User: The target is a phage tail assembly chaperone protein (E, or 41 or 14) from Alphaproteobacteria, possibly just one domain of it.

Target sequence: MNLPYSITTQTGTRIDFSFPLHDETGSPVQVNQLVTRLLGALDGEIRTLGEVSNGDVLQALAITLAARAAMIEAPLASSVPLIEQLLGRALRAASEGQRRQPTSGHA

Starting minibinder: SLEEINLENNVNYLREMFKEGEDDEDILEILLEIVQDLQKSYGRSAKEAVEILKKEMEEKGLFENFPEATDIFNRGKRLAEEGKAEEFINRRKQ

Here is the predicted structure of the unmutated complex.
């Protein structure tokens, strides 16, 4: 099963994603909630900081993934193939996102 | 809102499950997890979470397009309002 995930950009454009879920996913609902909370917290912090470069945001996300993976009680090298698979699939799905412009995206 | 984004994406997942012909018990489990998520993450009562979920399912056409949706929703509503959702979910994990 894929995880449908839709976001709305600052200009009101909708982007519809379909992220493949790993076969061993325990709870799609929990994955969805974590994604939603992470994106919300990140967006809020970017607004608080003001002018944050995209490169700094991407670096912070990469470090966060690596640090969280290192907390697993297993050698990090054991997790790397899974991490690369999950990220690669997610990036491909993100590149295929379907943009929708509402007739009037102005509030 | 974070709640609206999360709910829409969860109900879209339910819609995909109905489209794929997933087993009724699997769909019920996800439906109950959504109700619990509204309660735990957004502070809704069981009754509020059920009503919020019902409205989104109606807006997405689930009751109109999938004949089993009403029965599965009514089963979930009963379990959630009787405080038995967590027991159902945990039993299926074993």
């Amino acid at each position: 099963m894929n995880l449908p995930y839709s976001i709305t950009t600052q200009t009101g454009t909708r982007i519809d994603f379909s992220f493949p879920l790993h076969d061993e996913t325990g709870s799609p609902v929990q994955v969805n909630q974590l994604v939603t909370r992470l994106l919300g917290a990140l967006d809020g912090e970017i607004r608080t900081l003001g002018e944050v470069s995209n490169g700094d945001v991407l670096q912070a996300l990469a470090i966060t993934l690596a640090a969280r993976a290192a907390m697993i009680e297993a050698p990090l090298a054991s997790s790397v193939p899974l991490i690369e698979q999950l990220l690669g699939r997610a990036l491909r799905a993100a590149s295929e996102g379907q943009r929708r412009q509402p007739t009037s995206g102005h509030a | 809102s974070l709640e609206e984004i999360n709910l829409e994406n969860n109900v879209n997942y339910l819609r995909e499950m109905f489209k794929e012909g997933e087993d009724d018990e699997d769909i019920l489990e996800i439906l109950l997890e959504i109700v619990q998520d509204l309660q735990k993450s957004y502070g809704r009562s069981a009754k509020e979470a059920v009503e919020i979920l019902k409205k989104e399912m109606e807006e997405k056409g689930l009751f109109e397009n999938f004949p089993e949706a009403t029965d599965i929703f009514n089963r979930g509503k009963r379990l959630a309002e009787e405080g038995k959702a967590e027991e159902f979910i945990n039993r299926r994990k074993q």

How does this design sit?

Advisor: The structures and binding effects here are plausible, but they are computed rather than measured. The binder's first helix lies across the target's N-terminal strand and a neighbouring helix. Binder Tyr13 nestles among target Met1, Asn2, Leu3, Pro4, Leu21 and Pro28, while binder Asn6 and Asn10 hydrogen-bond to target Asn32. The binder's second helix follows the target from Ser27 to Arg37. This design is the first baseline, and any variant that improves on the baseline replaces it.

User: What does p.Tyr13Met/p.Ser41Arg do?

Advisor: Predicted binding is weaker, with no reliable placement of the binder. Methionine lacks the ring that rests against target Pro4 and Pro28, and arginine replaces a small serine bonded to target Gln33. Either substitution could be responsible.

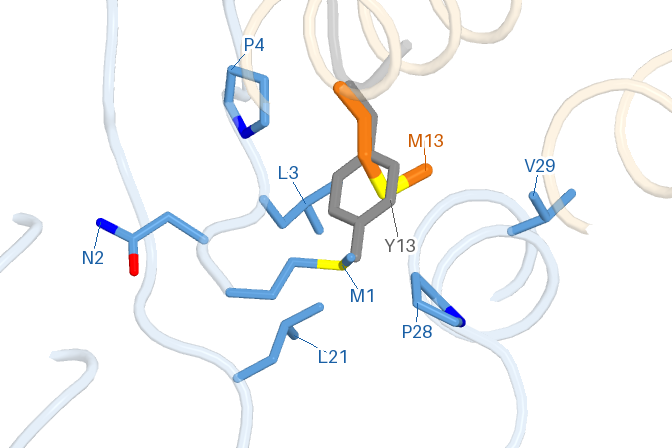
Binder p.Tyr13Met near target Pro4, Leu21 and Pro28, with the old side chain gray, the new one orange and target residues blue. Throughout, dashed lines are the polar contacts of just the one model drawn; the text follows the consensus of the predictions, so the two can differ.

User: And p.Asn9Arg/p.Glu33Lys/p.Ser41Ala?

Advisor: Predicted binding is far weaker, and the pose is uncertain. In the baseline, binder Asn9, Glu33 and Ser41 hydrogen-bond to the target's Ser6 backbone, Ser27 and Gln33, respectively. Changing all these polar partners together may remove too much support.

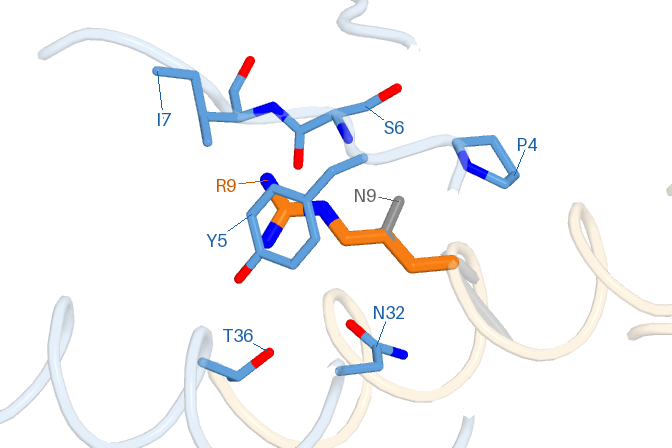
Binder p.Asn9Arg near target Tyr5 and Ser6, with the variant laid onto the baseline pose.

User: What about p.Glu22Trp/p.Tyr42Gln?

Advisor: Predicted binding is about the same, so the baseline stays. Glutamine gives up binder Tyr42's contacts with target Gln33 and Arg37, while tryptophan leans on target Met1, which Glu22 only grazes. A gain may be offsetting a loss.

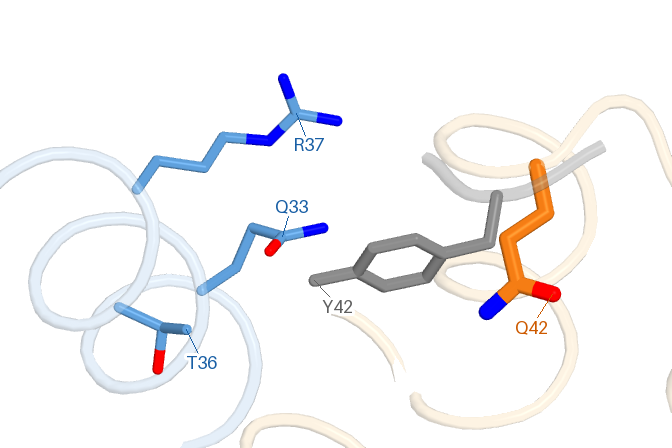
Binder p.Tyr42Gln beside target Gln33 and Arg37.

User: How does p.Leu2His/p.Asn10Leu fare?

Advisor: It has weaker predicted binding. Histidine keeps leucine's contact with target Thr36 and reaches Gly40. Binder Leu10 touches target Val29 and Asn32 but cannot make Asn10's hydrogen bond to Asn32. That loss may matter, although binder Asn9 picks up a bond to the same residue.

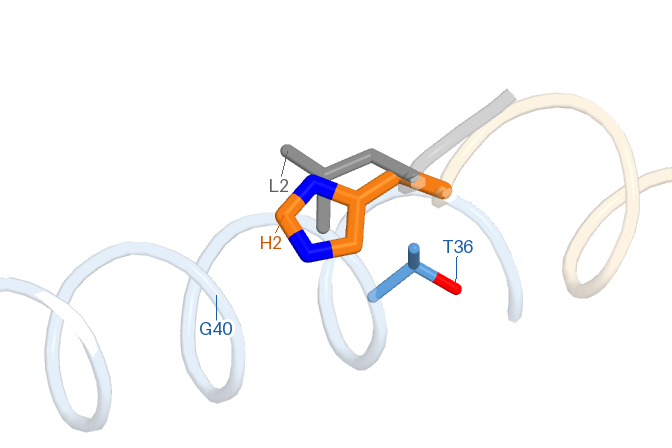
Binder p.Leu2His beside target Thr36 and Gly40.

User: What happens with p.Asn6His?

Advisor: This substitution alone makes predicted binding far weaker, leaving no dependable pose. Binder Asn6 hydrogen-bonds to target Asn32 and fits against Gln33 and Thr36. A rigid ring is probably too bulky there.

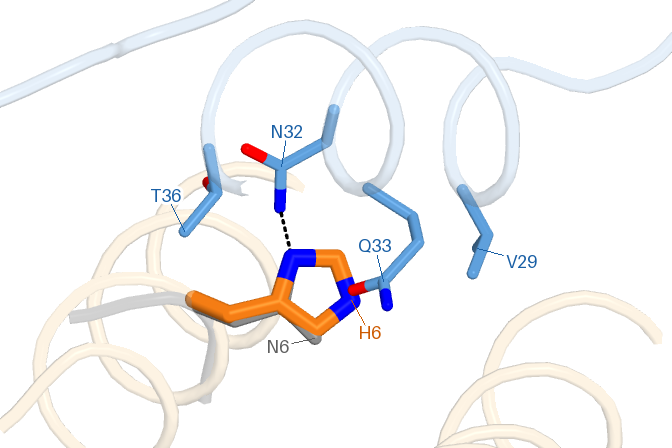
Binder p.Asn6His near target Asn32, Gln33 and Thr36.

User: And p.Tyr13Phe?

Advisor: Predicted binding is essentially unchanged, and tyrosine stays. Phenylalanine touches the same target residues, suggesting that the ring matters more than the hydroxyl in this largely nonpolar patch.

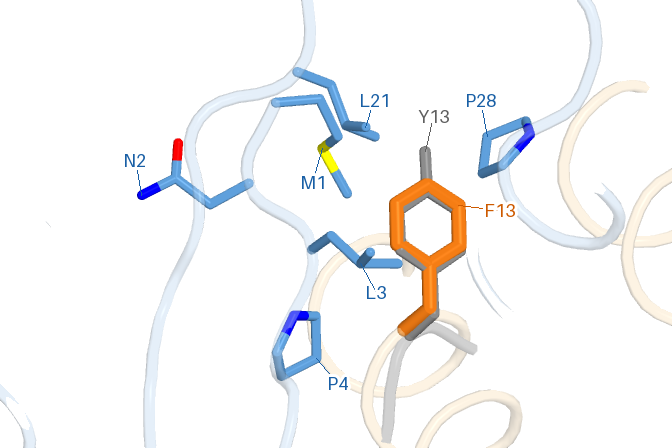
Binder p.Tyr13Phe among target Met1, Pro4, Leu21 and Pro28.

User: What does p.Glu16Tyr do?

Advisor: It weakens predicted binding, and the binder's position becomes unclear. Binder Glu16 only brushes target Met1 and Pro4, so lost contacts explain little. The ring may crowd the target's N-terminus.

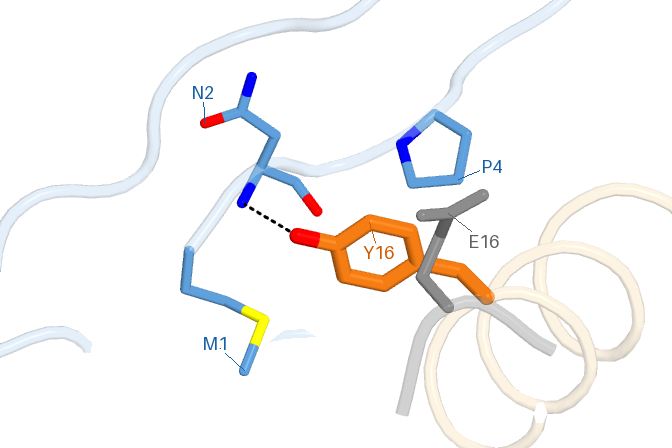
Binder p.Glu16Tyr near target Met1, Asn2 and Pro4.

User: What about p.Asn12Ala?

Advisor: Predicted binding is stronger, making this the new baseline. Alanine still touches target Pro4, though binder Asn6 loses its side-chain bond to target Asn32. The contacts do not explain the gain, but a methyl group plausibly suits the proline ring, and alanine favors helices.

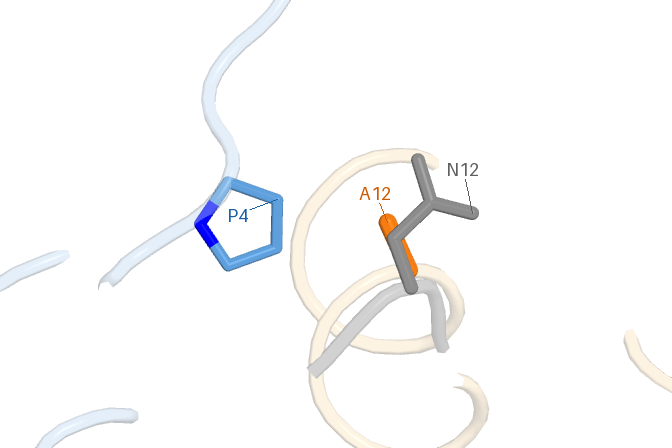
Binder p.Asn12Ala against target Pro4.

User: How does p.Ile5Val/p.Asn9Asp/p.Ile34Gln do?

Advisor: Predicted binding becomes much weaker, without a trustworthy pose. Binder Ile5 and Ile34 rest on target Thr36 and Val29, and their replacements are shorter or more polar. Aspartate also lacks the donor group that Asn9 can offer the target's Ser6 backbone. Any of these could contribute.

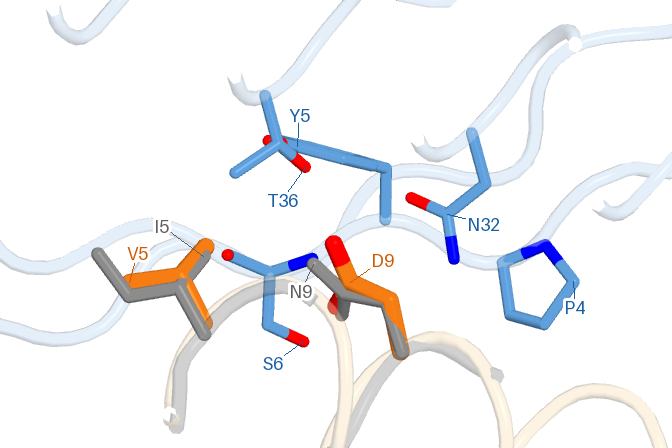
Binder p.Asn9Asp and p.Ile5Val near target Tyr5, Ser6 and Thr36, with the variant laid onto the baseline pose.

User: And p.Leu2Asp/p.Lys60Ala/p.Lys77Ile?

Advisor: There is no real change in predicted binding, so none is kept. Binder Asp2 retains the contact with target Thr36 and adds a salt bridge to Arg37, but binder Asp37 and Ser41 lose their hydrogen bonds to target Gln33. Binder positions 60 and 77 make no lasting contact before or after.

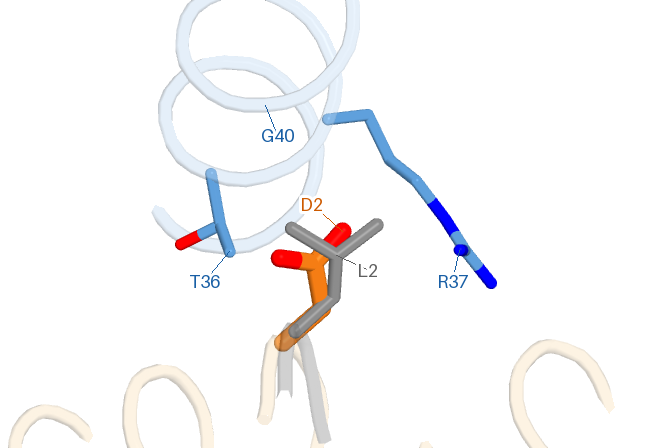
Binder p.Leu2Asp beside target Thr36 and Arg37.

User: What happens with p.Leu2Glu/p.Glu8Ile/p.Glu16Trp?

Advisor: The result is far weaker predicted binding and an unresolved pose. Isoleucine cannot keep binder Glu8's salt bridge to target Arg14, and tryptophan puts bulk where tyrosine already fared poorly. The effect of Glu2, near target Thr36, cannot be separated from these.

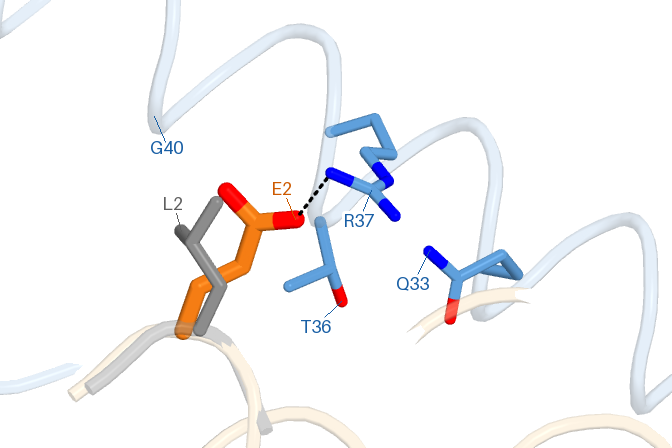
Binder p.Leu2Glu near target Thr36 and Arg37.

User: What about p.Asn6Gln/p.Glu8Asp/p.Glu33Phe?

Advisor: Predicted binding is much weaker, with no convincing placement. Glutamine lengthens the side chain beside target Asn32, aspartate may fall short of target Arg14, and phenylalanine cannot hydrogen-bond to target Ser27. Their individual costs are unknown.

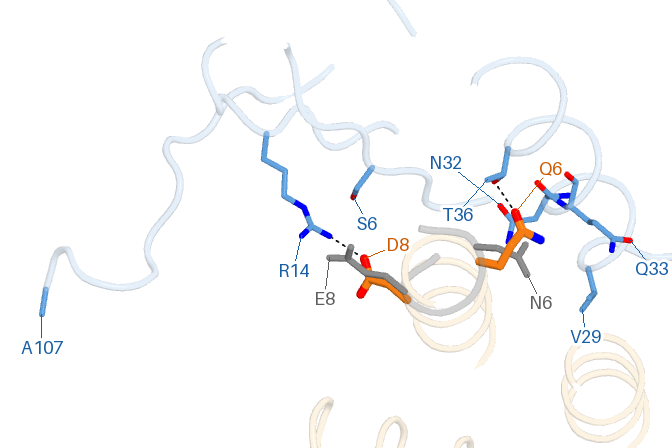
Binder p.Asn6Gln and p.Glu8Asp near target Arg14, Asn32 and Gln33.

User: And p.Leu2Asp/p.Asn6Ser?

Advisor: This pair gives stronger predicted binding and becomes the baseline. Binder Ser6 hydrogen-bonds through its side chain to both target Asn32 and Gln33. Binder Asp2 again pairs with target Arg37, and binder Asp37 and Ser41 again release target Gln33. The earlier Asp2 variant was neutral, hinting that the compact serine helps, but serine is not tested alone.

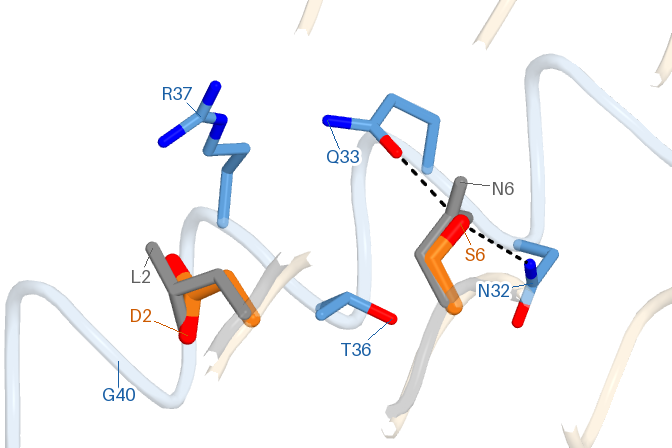
Binder p.Asn6Ser and p.Leu2Asp beside target Asn32, Gln33 and Arg37.

User: What does p.Ile30Leu do?

Advisor: Predicted binding is weaker. Leucine keeps isoleucine's contact with target Pro28 and adds Val29, so the contacts do not account for the decline. Isoleucine's branching may simply fit better.

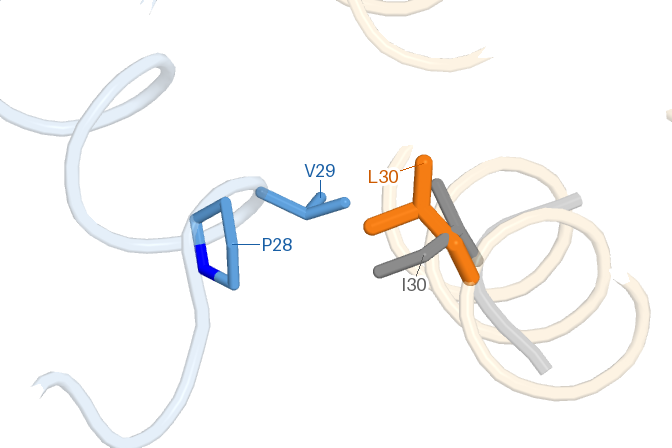
Binder p.Ile30Leu against target Pro28 and Val29.

User: How does p.Ser6Leu/p.Asn10Arg fare?

Advisor: Far weaker binding is predicted, and no pose is credible. Both original side chains hydrogen-bond to target Asn32. Leucine cannot, and arginine is much longer than asparagine, so crowding and lost bonds are both likely.

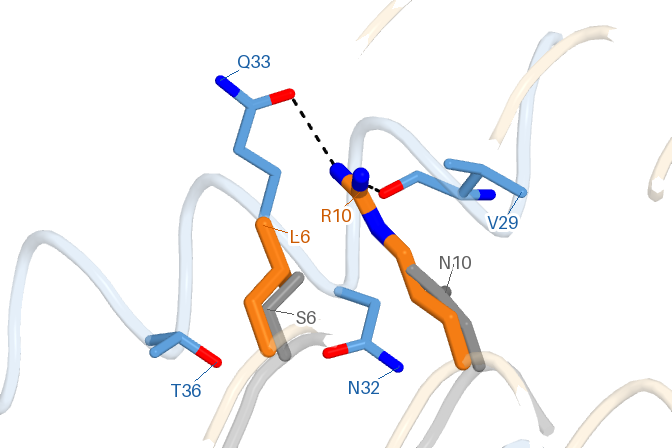
Binder p.Ser6Leu and p.Asn10Arg near target Val29, Asn32 and Gln33.

User: What about p.Tyr13Phe on this baseline?

Advisor: Predicted binding again holds level, and tyrosine remains. Phenylalanine keeps the contacts with target Met1, Leu3, Pro4 and Pro28 and also reaches Leu21. The hydroxyl still appears dispensable.

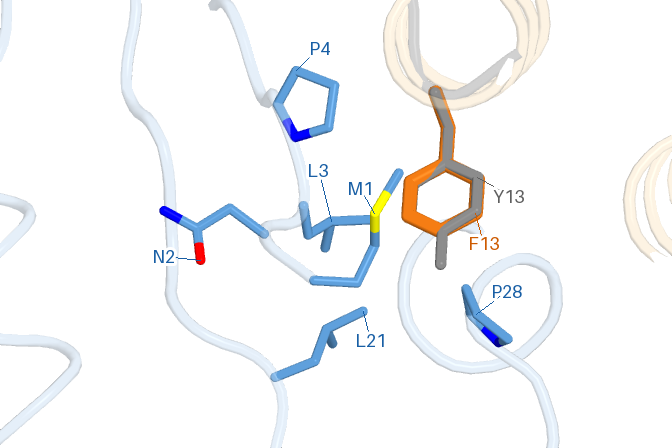
Binder p.Tyr13Phe among target Leu3, Pro4, Leu21 and Pro28.

User: And p.Glu16Gln/p.Asp37Val/p.Lys54Arg?

Advisor: Together they make predicted binding stronger, and all carry forward. Binder Gln16 settles against target Met1 and hydrogen-bonds to the Asn2 backbone, plausibly using a donor group that glutamate lacks. Binder Val37 keeps aspartate's contact with target Gln33, without the charge, but leaves Val29, which binder Ile30 now touches. Binder Ser6 loses its side-chain bond to target Asn32, and position 54 stays out of steady contact. No single substitution can take the credit.

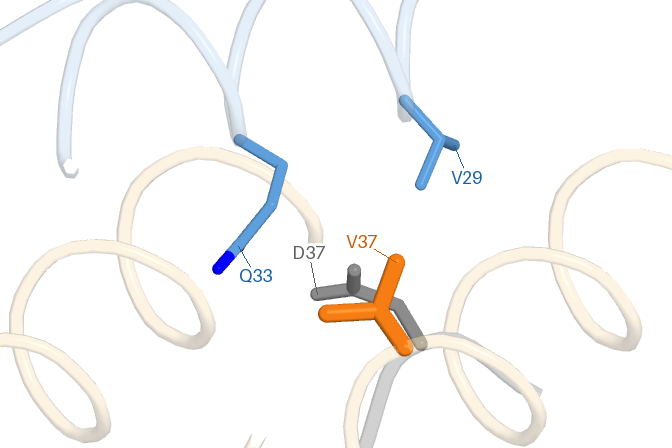
Binder p.Asp37Val near target Val29 and Gln33.

User: What happens with p.Tyr42Glu?

Advisor: Predicted binding turns weaker. Binder Tyr42 hydrogen-bonds to target Gln33 and lies against Gln33 and Arg37. Glutamate holds neither, despite the nearby positive charge, and binder Ser41 loses its backbone bond to target Arg37. The ring seems useful, and Trp22 may have masked its loss in the Gln42 variant.

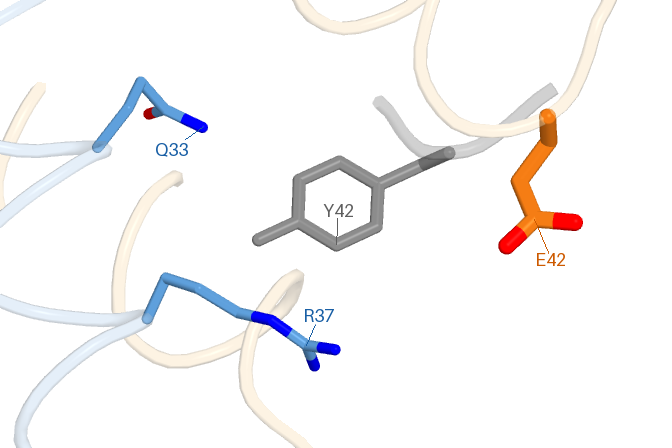
Binder p.Tyr42Glu beside target Gln33 and Arg37.

User: What about p.Ala12Val/p.Glu33Asp?

Advisor: Weaker binding is predicted. Valine still touches target Pro4, and aspartate keeps the contacts with target Ser27 and Val29, so no lost contact explains it. Both residues are poorer helix formers than those they replace, which may matter.

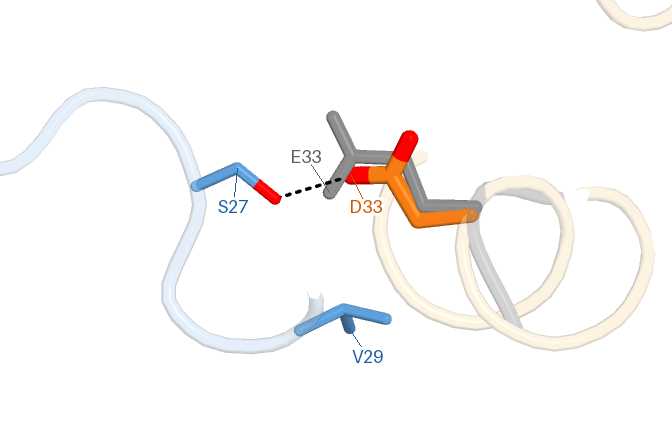
Binder p.Glu33Asp beside target Ser27 and Val29.

User: Which design is best overall?

Advisor: The one carrying p.Leu2Asp/p.Asn6Ser/p.Asn12Ala/p.Glu16Gln/p.Asp37Val/p.Lys54Arg. Its predicted binding is far stronger than the starting design's, and its interface is modelled with confidence.

Final sequence: SDEEISLENNVAYLRQMFKEGEDDEDILEILLEIVQVLQKSYGRSAKEAVEILRKEMEEKGLFENFPEATDIFNRGKRLAEEGKAEEFINRRKQ

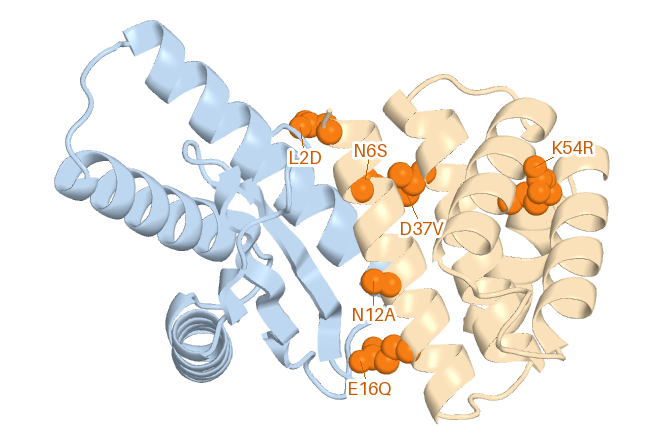
The final complex, with the target pale blue, the binder pale orange and side chains that differ from the start shown as orange spheres.

User: What does this target want from a binder?

Advisor: Along the binder's first helix, the predictions favor a small polar residue at position 6, facing target Asn32 and Gln33, and alanine at 12 against target Pro4. Either tyrosine or phenylalanine suits position 13, in the patch around target Pro4 and Pro28. On the second helix, they favor isoleucine at 30 and tyrosine at 42, the latter against target Gln33 and Arg37.

Less certainly, since these positions change only in combinations, they favor keeping the binder's polar partners: Glu8 for target Arg14, Asn9 for the target's Ser6 backbone, Asn10 for target Asn32 and Glu33 for target Ser27. Binder Asp2, Gln16 and Val37 have similar support, as parts of improved combinations.

The predictions argue against bulk at binder position 6, large rings at 16, leucine at 30, glutamate at 42 and replacing several polar partners at once. Fit appears to matter more than simply touching more of the target.